Engineer: The target is peptide deformylase from Heliobacterium modesticaldum: MAVYEILKMGDPVLREKAKPVTRFNSNLGRLIDDMFDTMAAARGVGLAAPQIGIGKRVCVVEVGKRRFELVNPEIIEAEGEQCDAEGCLSIPDYTGRVKRFQRVRVKAQDRKGETFIAEGTDLLAVAFQHEIDHLDGILFVDRVENDNPEE

The starting minibinder is: GFFSSAALAIYLERKVDRLFDEVVDAMHRGNKEALRAVREQAERLVEEFREDRDPEIRSLVRMLRALIEVARRAEQ

Modelled complex:
């Protein structure tokens, strides 16, 4: 088991588009397990592989009792809206309000390459959107609602 | 050279993918010698490709630099 250091904003890899997973081998399972351990050690509800320096389209989410390993995730449905405070393990000591969809459906694969669809609302929907953004090099500070440079 | 920028990007992407696998395995096993080997191979690839102007290759070089830091921190 390994706990990785979590990269902080300013690291260029956090701005890269992560690559799809094409090989579903035992190392993918190890990565996912270590990501859950790393997230738990940092007391987070989500973690994306780029945040630990691994440029693959893998993220993990745990909200309450619900755990998700999301390989190659894609939001296939999104509706509603919500705007709440967010934080990020890669941007310590900062929070901001971000507009998100209130409900999303995510198509993803598990570590065995099996496709599934997960639905999230409220906090879980925020977590899914936040982590998938990381896979595209998007940080939540890019979306903060309370900063309007024109005003 | 022989390869187009697209062919070089595919070549480098495959190397980077294999290095991700190797670092994950080395991290899992706590194998510092394997971590060093991965870091050194990644460093050689960065040196080989760091001046390439292709956006995809530049992205892959940044991924290699992050991987180097993962390995470096874990070697300590």
């Amino acid at each position: 088991m390994a706990v990785y250091e979590i990269l902080k904003m300013g690291d260029p890899v956090l701005r890269e588009k992560a690559k799809p997973v094409t090989r579903f081998n035992s190392n993918l399972g190890r990565l996912i397990d270590d990501m859950f351990d790393t997230m738990a050690a940092a007391r987070g509800v989500g973690l994306a592989a780029p945040q630990i320096g691994i440029g693959k389209r893998v993220c993990v989410v745990e909200v309450g009792k619900r755990r998700f390993e999301l390989v190659n995730p894609e939001i296939i449905e999104a509706e509603g809206e919500q705007c709440d405070a967010e934080g990020c393990l890669s941007i310590p000591d900062y929070t901001g309000r971000v507009k998100r969809f209130q409900r999303v459906r995510v198509k993803a694969q598990d570590r065995k390459g099996e496709t599934f669809i997960a639905e999230g609302t409220d906090l879980l929907a925020v977590a899914f959107q936040h982590e998938i953004d990381h896979l595209d090099g998007i940080l939540f500070v890019d979306r903060v609602e309370n900063d309007n440079p024109e005003e | 050279g022989f390869f187009s920028s697209a062919a070089l990007a595919i070549y480098l992407e495959r190397k980077v993918d294999r290095l991700f696998d190797e670092v994950v395995d080395a991290m899992h096993r706590g194998n510092k010698e394997a971590l060093r080997a991965v870091r050194e191979q990644a460093e050689r690839l960065v040196e080989e490709f760091r001046e390439d102007r292709d956006p995809e290759i530049r992205s892959l070089v940044r991924m290699l630099r992050a991987l180097i830091e993962v390995a470096r921190r874990a070697e300590q």

Analyst: Every structure and binding verdict here comes from prediction, not measurement.

Engineer: Binder R29, on helix 1, sits near the target's R30. Does R29W disrupt association?

Analyst: No, predicted association improves, making this candidate the baseline. W29 rests against target R30, so the swap probably replaces repulsion between positive charges with useful packing.

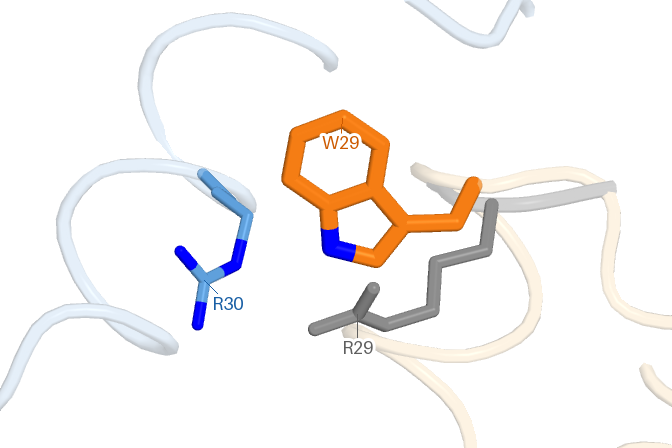
R29W beside target R30, with the old side chain gray, the new one orange and target residues blue. In every panel, a dashed line is a polar contact in that particular model; a bond that most other predictions lack is treated as absent in the text.

Engineer: On helix 3, S59 hydrogen-bonds to target E16 and L60 grazes target K19. How does S59D+L60D rank against the baseline?

Analyst: Below it in predicted binding, with no reliable pose. Aspartate at 59 might repel target E16, and losing leucine might destabilize the helix.

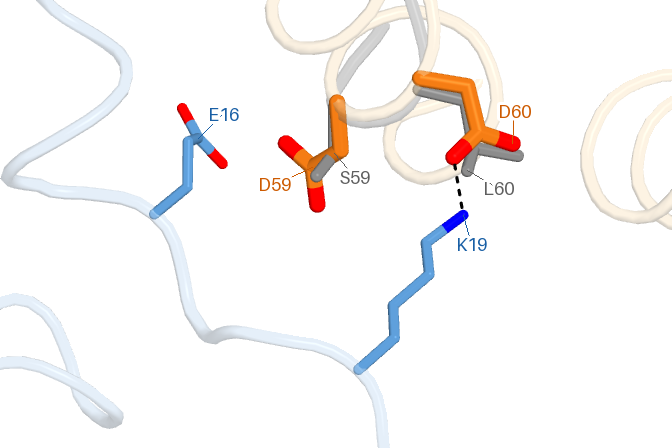
S59D+L60D with target E16 and K19.

Engineer: On helix 1, R18 brushes target R23, while F20 lies against target I54, G55 and K56. How is binding affected by R18D+F20Y?

Analyst: Very negatively, the prediction says. The binder cannot be placed confidently. Tyrosine's hydroxyl may suit that patch poorly, but the two swaps cannot be separated.

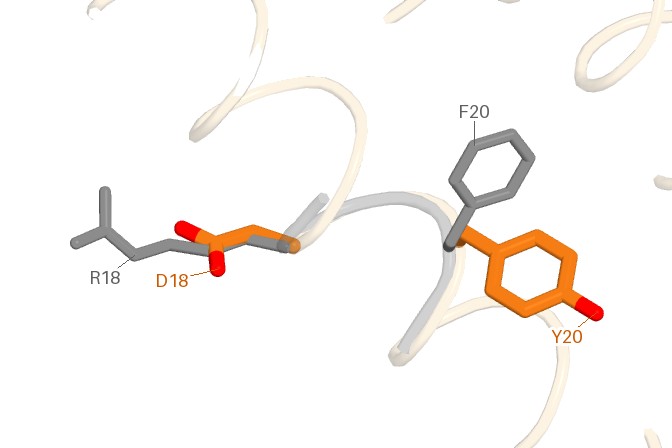
R18D+F20Y, with the old binder overlaid on the new pose.

Engineer: V24 on helix 1 touches target R30 and L31, and A66 on helix 3 touches target V13. Would you keep V24I+A66W or drop it?

Analyst: Drop it; predicted binding suffers badly. No dependable pose emerges, though tryptophan could be too bulky for alanine's space.

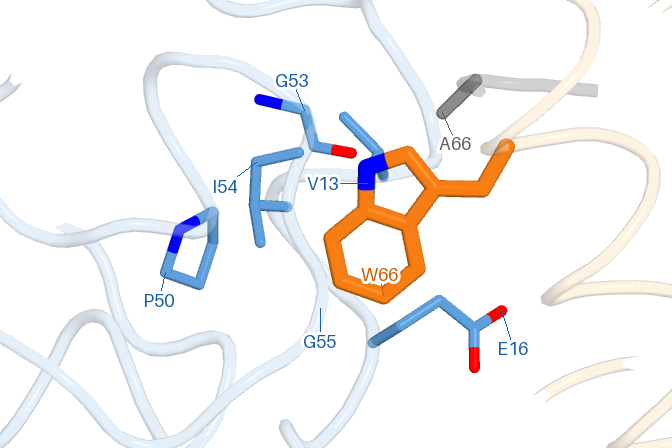
A66W among target residues including V13, G53 and I54.

Engineer: Binder F20 contacts target I54 through K56, and V24 contacts target R30 and L31. Binder M27 meets target Y4, while R62 touches target P12 and salt-bridges to E16. After F20Y+V24I+M27R+R62Q, is binding more or less avid?

Analyst: Far less avid, by prediction, and the pose is uncertain. Making two hydrophobic contacts more polar while removing a charge pair could explain it.

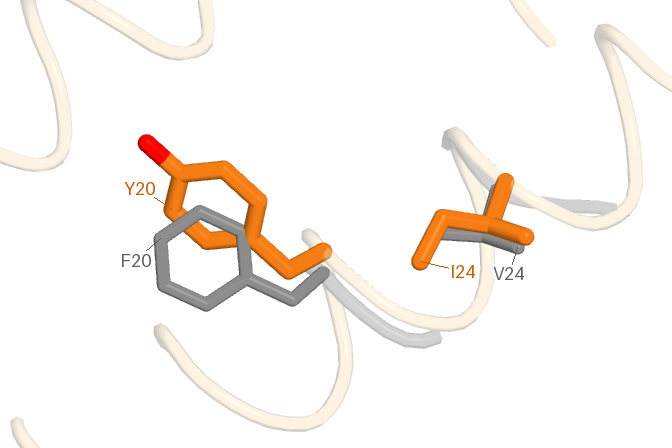
V24I and F20Y, with the old binder superimposed on the new pose.

Engineer: Binder E13 and L60 both skim target K19, while M27 and A66 meet target Y4 and V13, respectively. Suppose E13Q+M27F+L60E+A66L were present. Would this be a poorer binder?

Analyst: Yes, it is predicted to be poorer. Without a trustworthy pose, crowding at 27 or 66 and the loss of leucine at 60 are only possibilities.

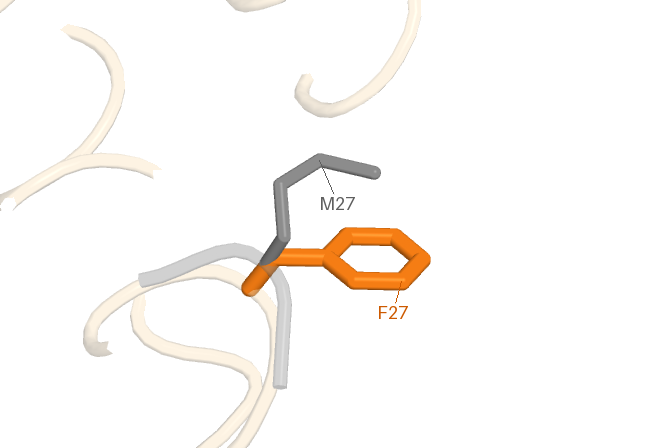
M27F, with the old binder laid over the new pose.

Engineer: Binder D17 salt-bridges to target R23 and K56, and binder R62 to target E16. Binder M63 leans on target K19, which L60 just reaches. Does D17W+L60Q+R62Y+M63E disrupt association?

Analyst: Yes, modelled association weakens. The new contacts are unresolved, but neither aromatic replacement can form the old salt bridges, a plausible cost.

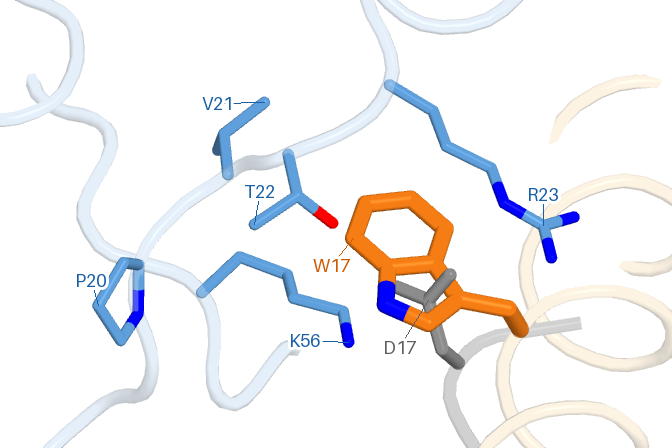
D17W with target residues including R23 and K56.

Engineer: Binder R18 grazes target R23, V24 touches target R30 and L31, D25 pairs with target R30, and M63 meets target K19. Where does R18D+V24L+D25E+M63H rank?

Analyst: Below the baseline in computed binding. Reshaping positions 24 and 25 might spoil the fit around target R30, but with no settled pose, no single swap can be blamed.

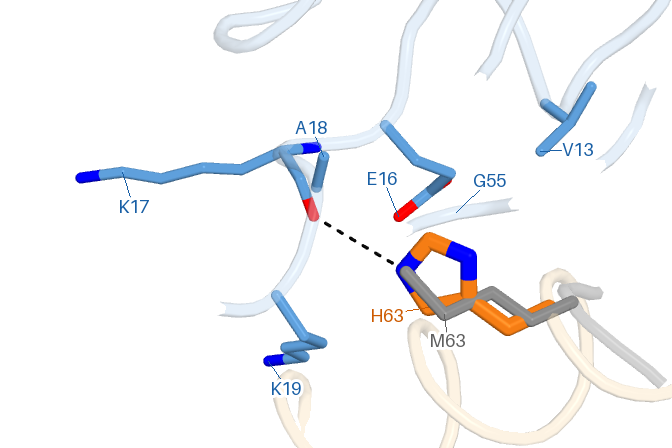
M63H with target residues including K17, K19 and G55.

Engineer: Binder F20 covers target I54 through K56, and V70 on helix 3 sits against target Y4 and G53. What does F20S+V70W do to binding?

Analyst: Predicted binding falls sharply, leaving no credible pose. Serine probably gives up the ring's packing, and tryptophan may overfill valine's site.

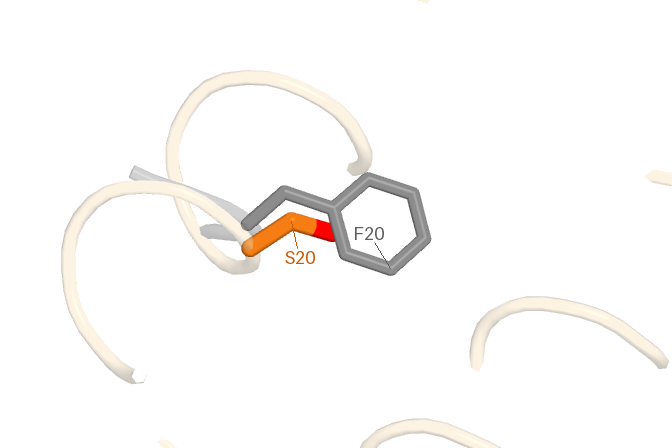
F20S, with the old binder aligned to the new pose.

Engineer: Binder D25 forms a salt bridge with target R30, and R73 on helix 3 forms one with target E5. Keep D25E+R73K or drop it?

Analyst: Keep it as the baseline; predicted binding improves slightly. K73 preserves the packing and salt bridge with target E5, while E25 leaves target R30 to rest on N27. These contacts don't clearly explain the small gain.

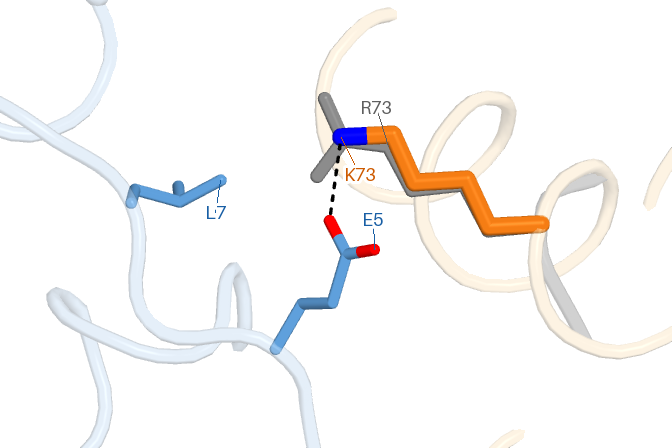
R73K with target E5 and L7.

Engineer: Binder E13 grazes target K19, M63 packs against that lysine, R18 sits near the like-charged target R23, and E69 on helix 3 has no steady partner. After E13S+R18D+M63H+E69K, does the candidate bind more or less avidly?

Analyst: More avidly, the prediction suggests, so it becomes the baseline. S13 hydrogen-bonds to target K19, and H63 bonds to the target's K17 backbone and touches G55. Binder D18 and K69 form salt bridges with target R23 and D11, respectively.

Nearby, binder D17 trades target R23 and K56 for K19. That lysine loses its bridge to binder E56 but gains packing from binder V16 and F20. Better charge matching probably helps, though the credit is shared. R18D and M63H also appear in losing candidates, so accompanying swaps seem to matter.

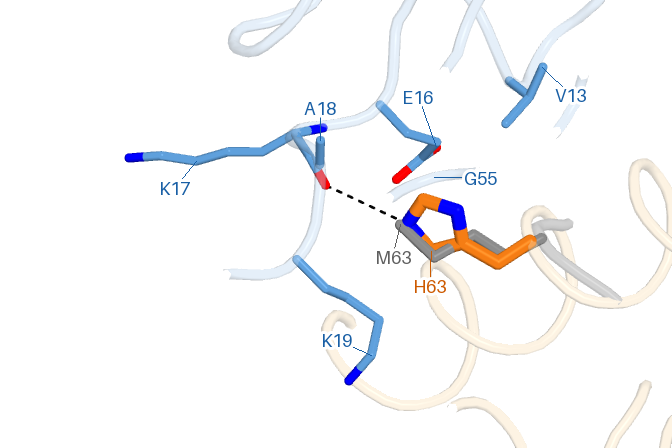
M63H amid target V13, E16 through K19, and G55.

Engineer: On helix 1, V16 now touches target K19, and V24 touches target N27, R30 and L31. Suppose we had V16L+V24I. Would binding be poorer?

Analyst: No, it is expected to be better, and both swaps carry forward. L16 stays on target K19, and I24 keeps target N27 and L31 but leaves R30. Binder D21 loses a salt bridge to target K56. No new partner explains the gain, though slightly larger side chains may fill the space better. The earlier losses involving V24I may reflect its companions or the older baseline.

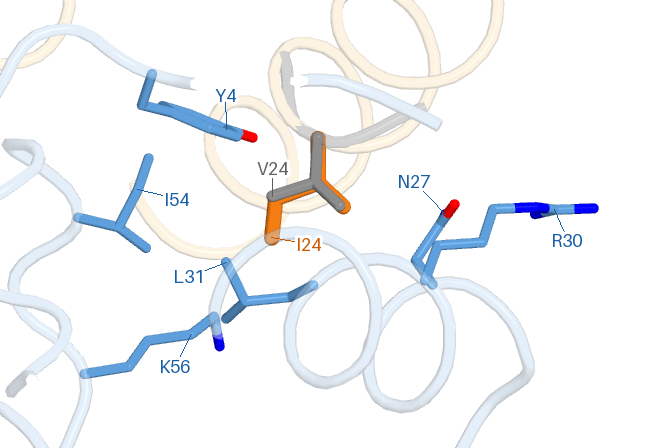
V24I with target residues including N27, R30 and L31.

Engineer: Binder F20 packs against target K19 and I54 through K56. Binder H28 hydrogen-bonds to target M1 and D34 and touches R30. Binder K73 contacts target E5, while Q41 on helix 2 has no stable contact. Does F20Y+H28F+Q41H+K73Q disrupt association?

Analyst: Yes, predicted association weakens, so the baseline stands. Y20 bonds to the target's G55 backbone but loses K19. F28 retains only target R30, Q73 hydrogen-bonds to target E5, and H41 still lacks a partner. Binder M27 gains target A2, while A66 loses target G53. Losing H28's hydrogen bonds may outweigh the additions, although that swap isn't isolated.

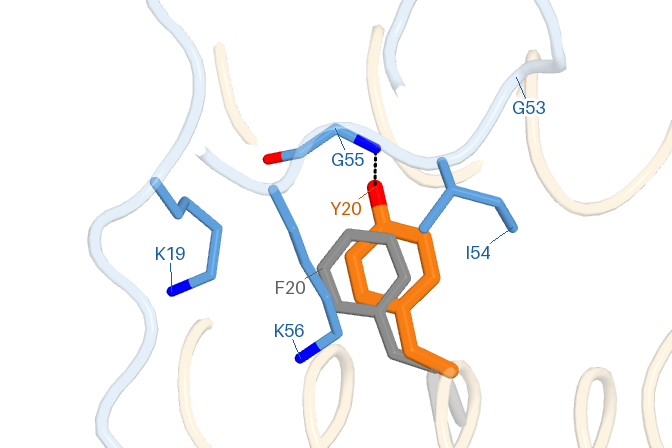
F20Y with target K19 and G53 through K56.

Engineer: Binder M27 rests on target Y4, and R62 salt-bridges to target E16. How should M27R+R62Q be ranked?

Analyst: Below the baseline in predicted binding. R27 hydrogen-bonds to target Y4 and the M1 backbone, while Q62 touches target P12 and E16 without a salt bridge. Binder H63 and V70 pick up target V13 and I54, respectively, but H28 loses its bonds to target M1 and D34, and K73 leaves target E5. The missing charge pair and the disturbance of binder H28 are plausible causes.

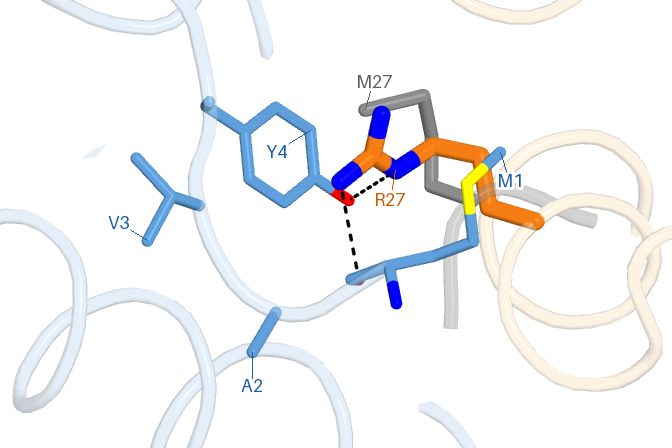
M27R with target M1 through Y4.

Engineer: Which design is best overall?

Analyst: The one carrying E13S+V16L+R18D+V24I+D25E+R29W+M63H+E69K+R73K. Its predicted binding is far better than the start's, with moderate confidence in the interface. Its sequence is: GFFSSAALAIYLSRKLDDLFDEVIEAMHWGNKEALRAVREQAERLVEEFREDRDPEIRSLVRHLRALIKVARKAEQ

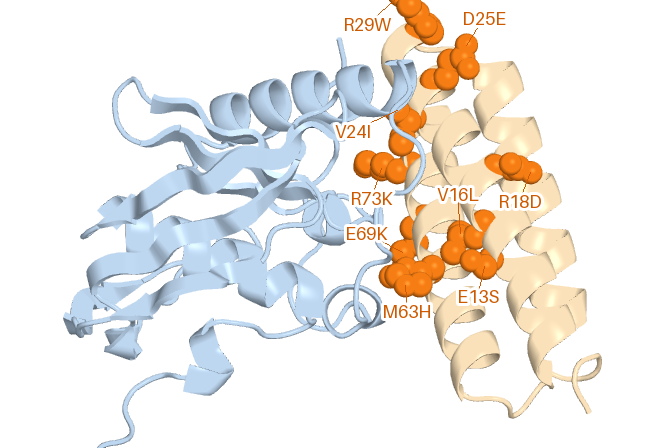
The final complex, with the target pale blue, the binder pale orange and side chains that differ from the start as orange spheres.

Engineer: What does this target want from a binder?

Analyst: The predictions favor a hydrophobic center on helices 1 and 3. That means phenylalanine at 20 over target I54 through K56, isoleucine at 24 against target L31, methionine at 27 on target Y4, and compact residues at 66 and 70 beside target G53.

Around it, they favor complementary charges. Binder acids at 17, 18 and 21 face target K19 and R23, while binder bases at 62, 69 and 73 face target E16, D11 and E5. Binder S13 and L16 also engage target K19, and binder H28, S59 and H63 supply hydrogen bonds.

They lean against arginine facing target R23 or R30, large residues at binder 66 or 70, and replacing binder F20, M27, L60 or R62. Most of those warnings come from combined swaps, so they are less certain for any one position.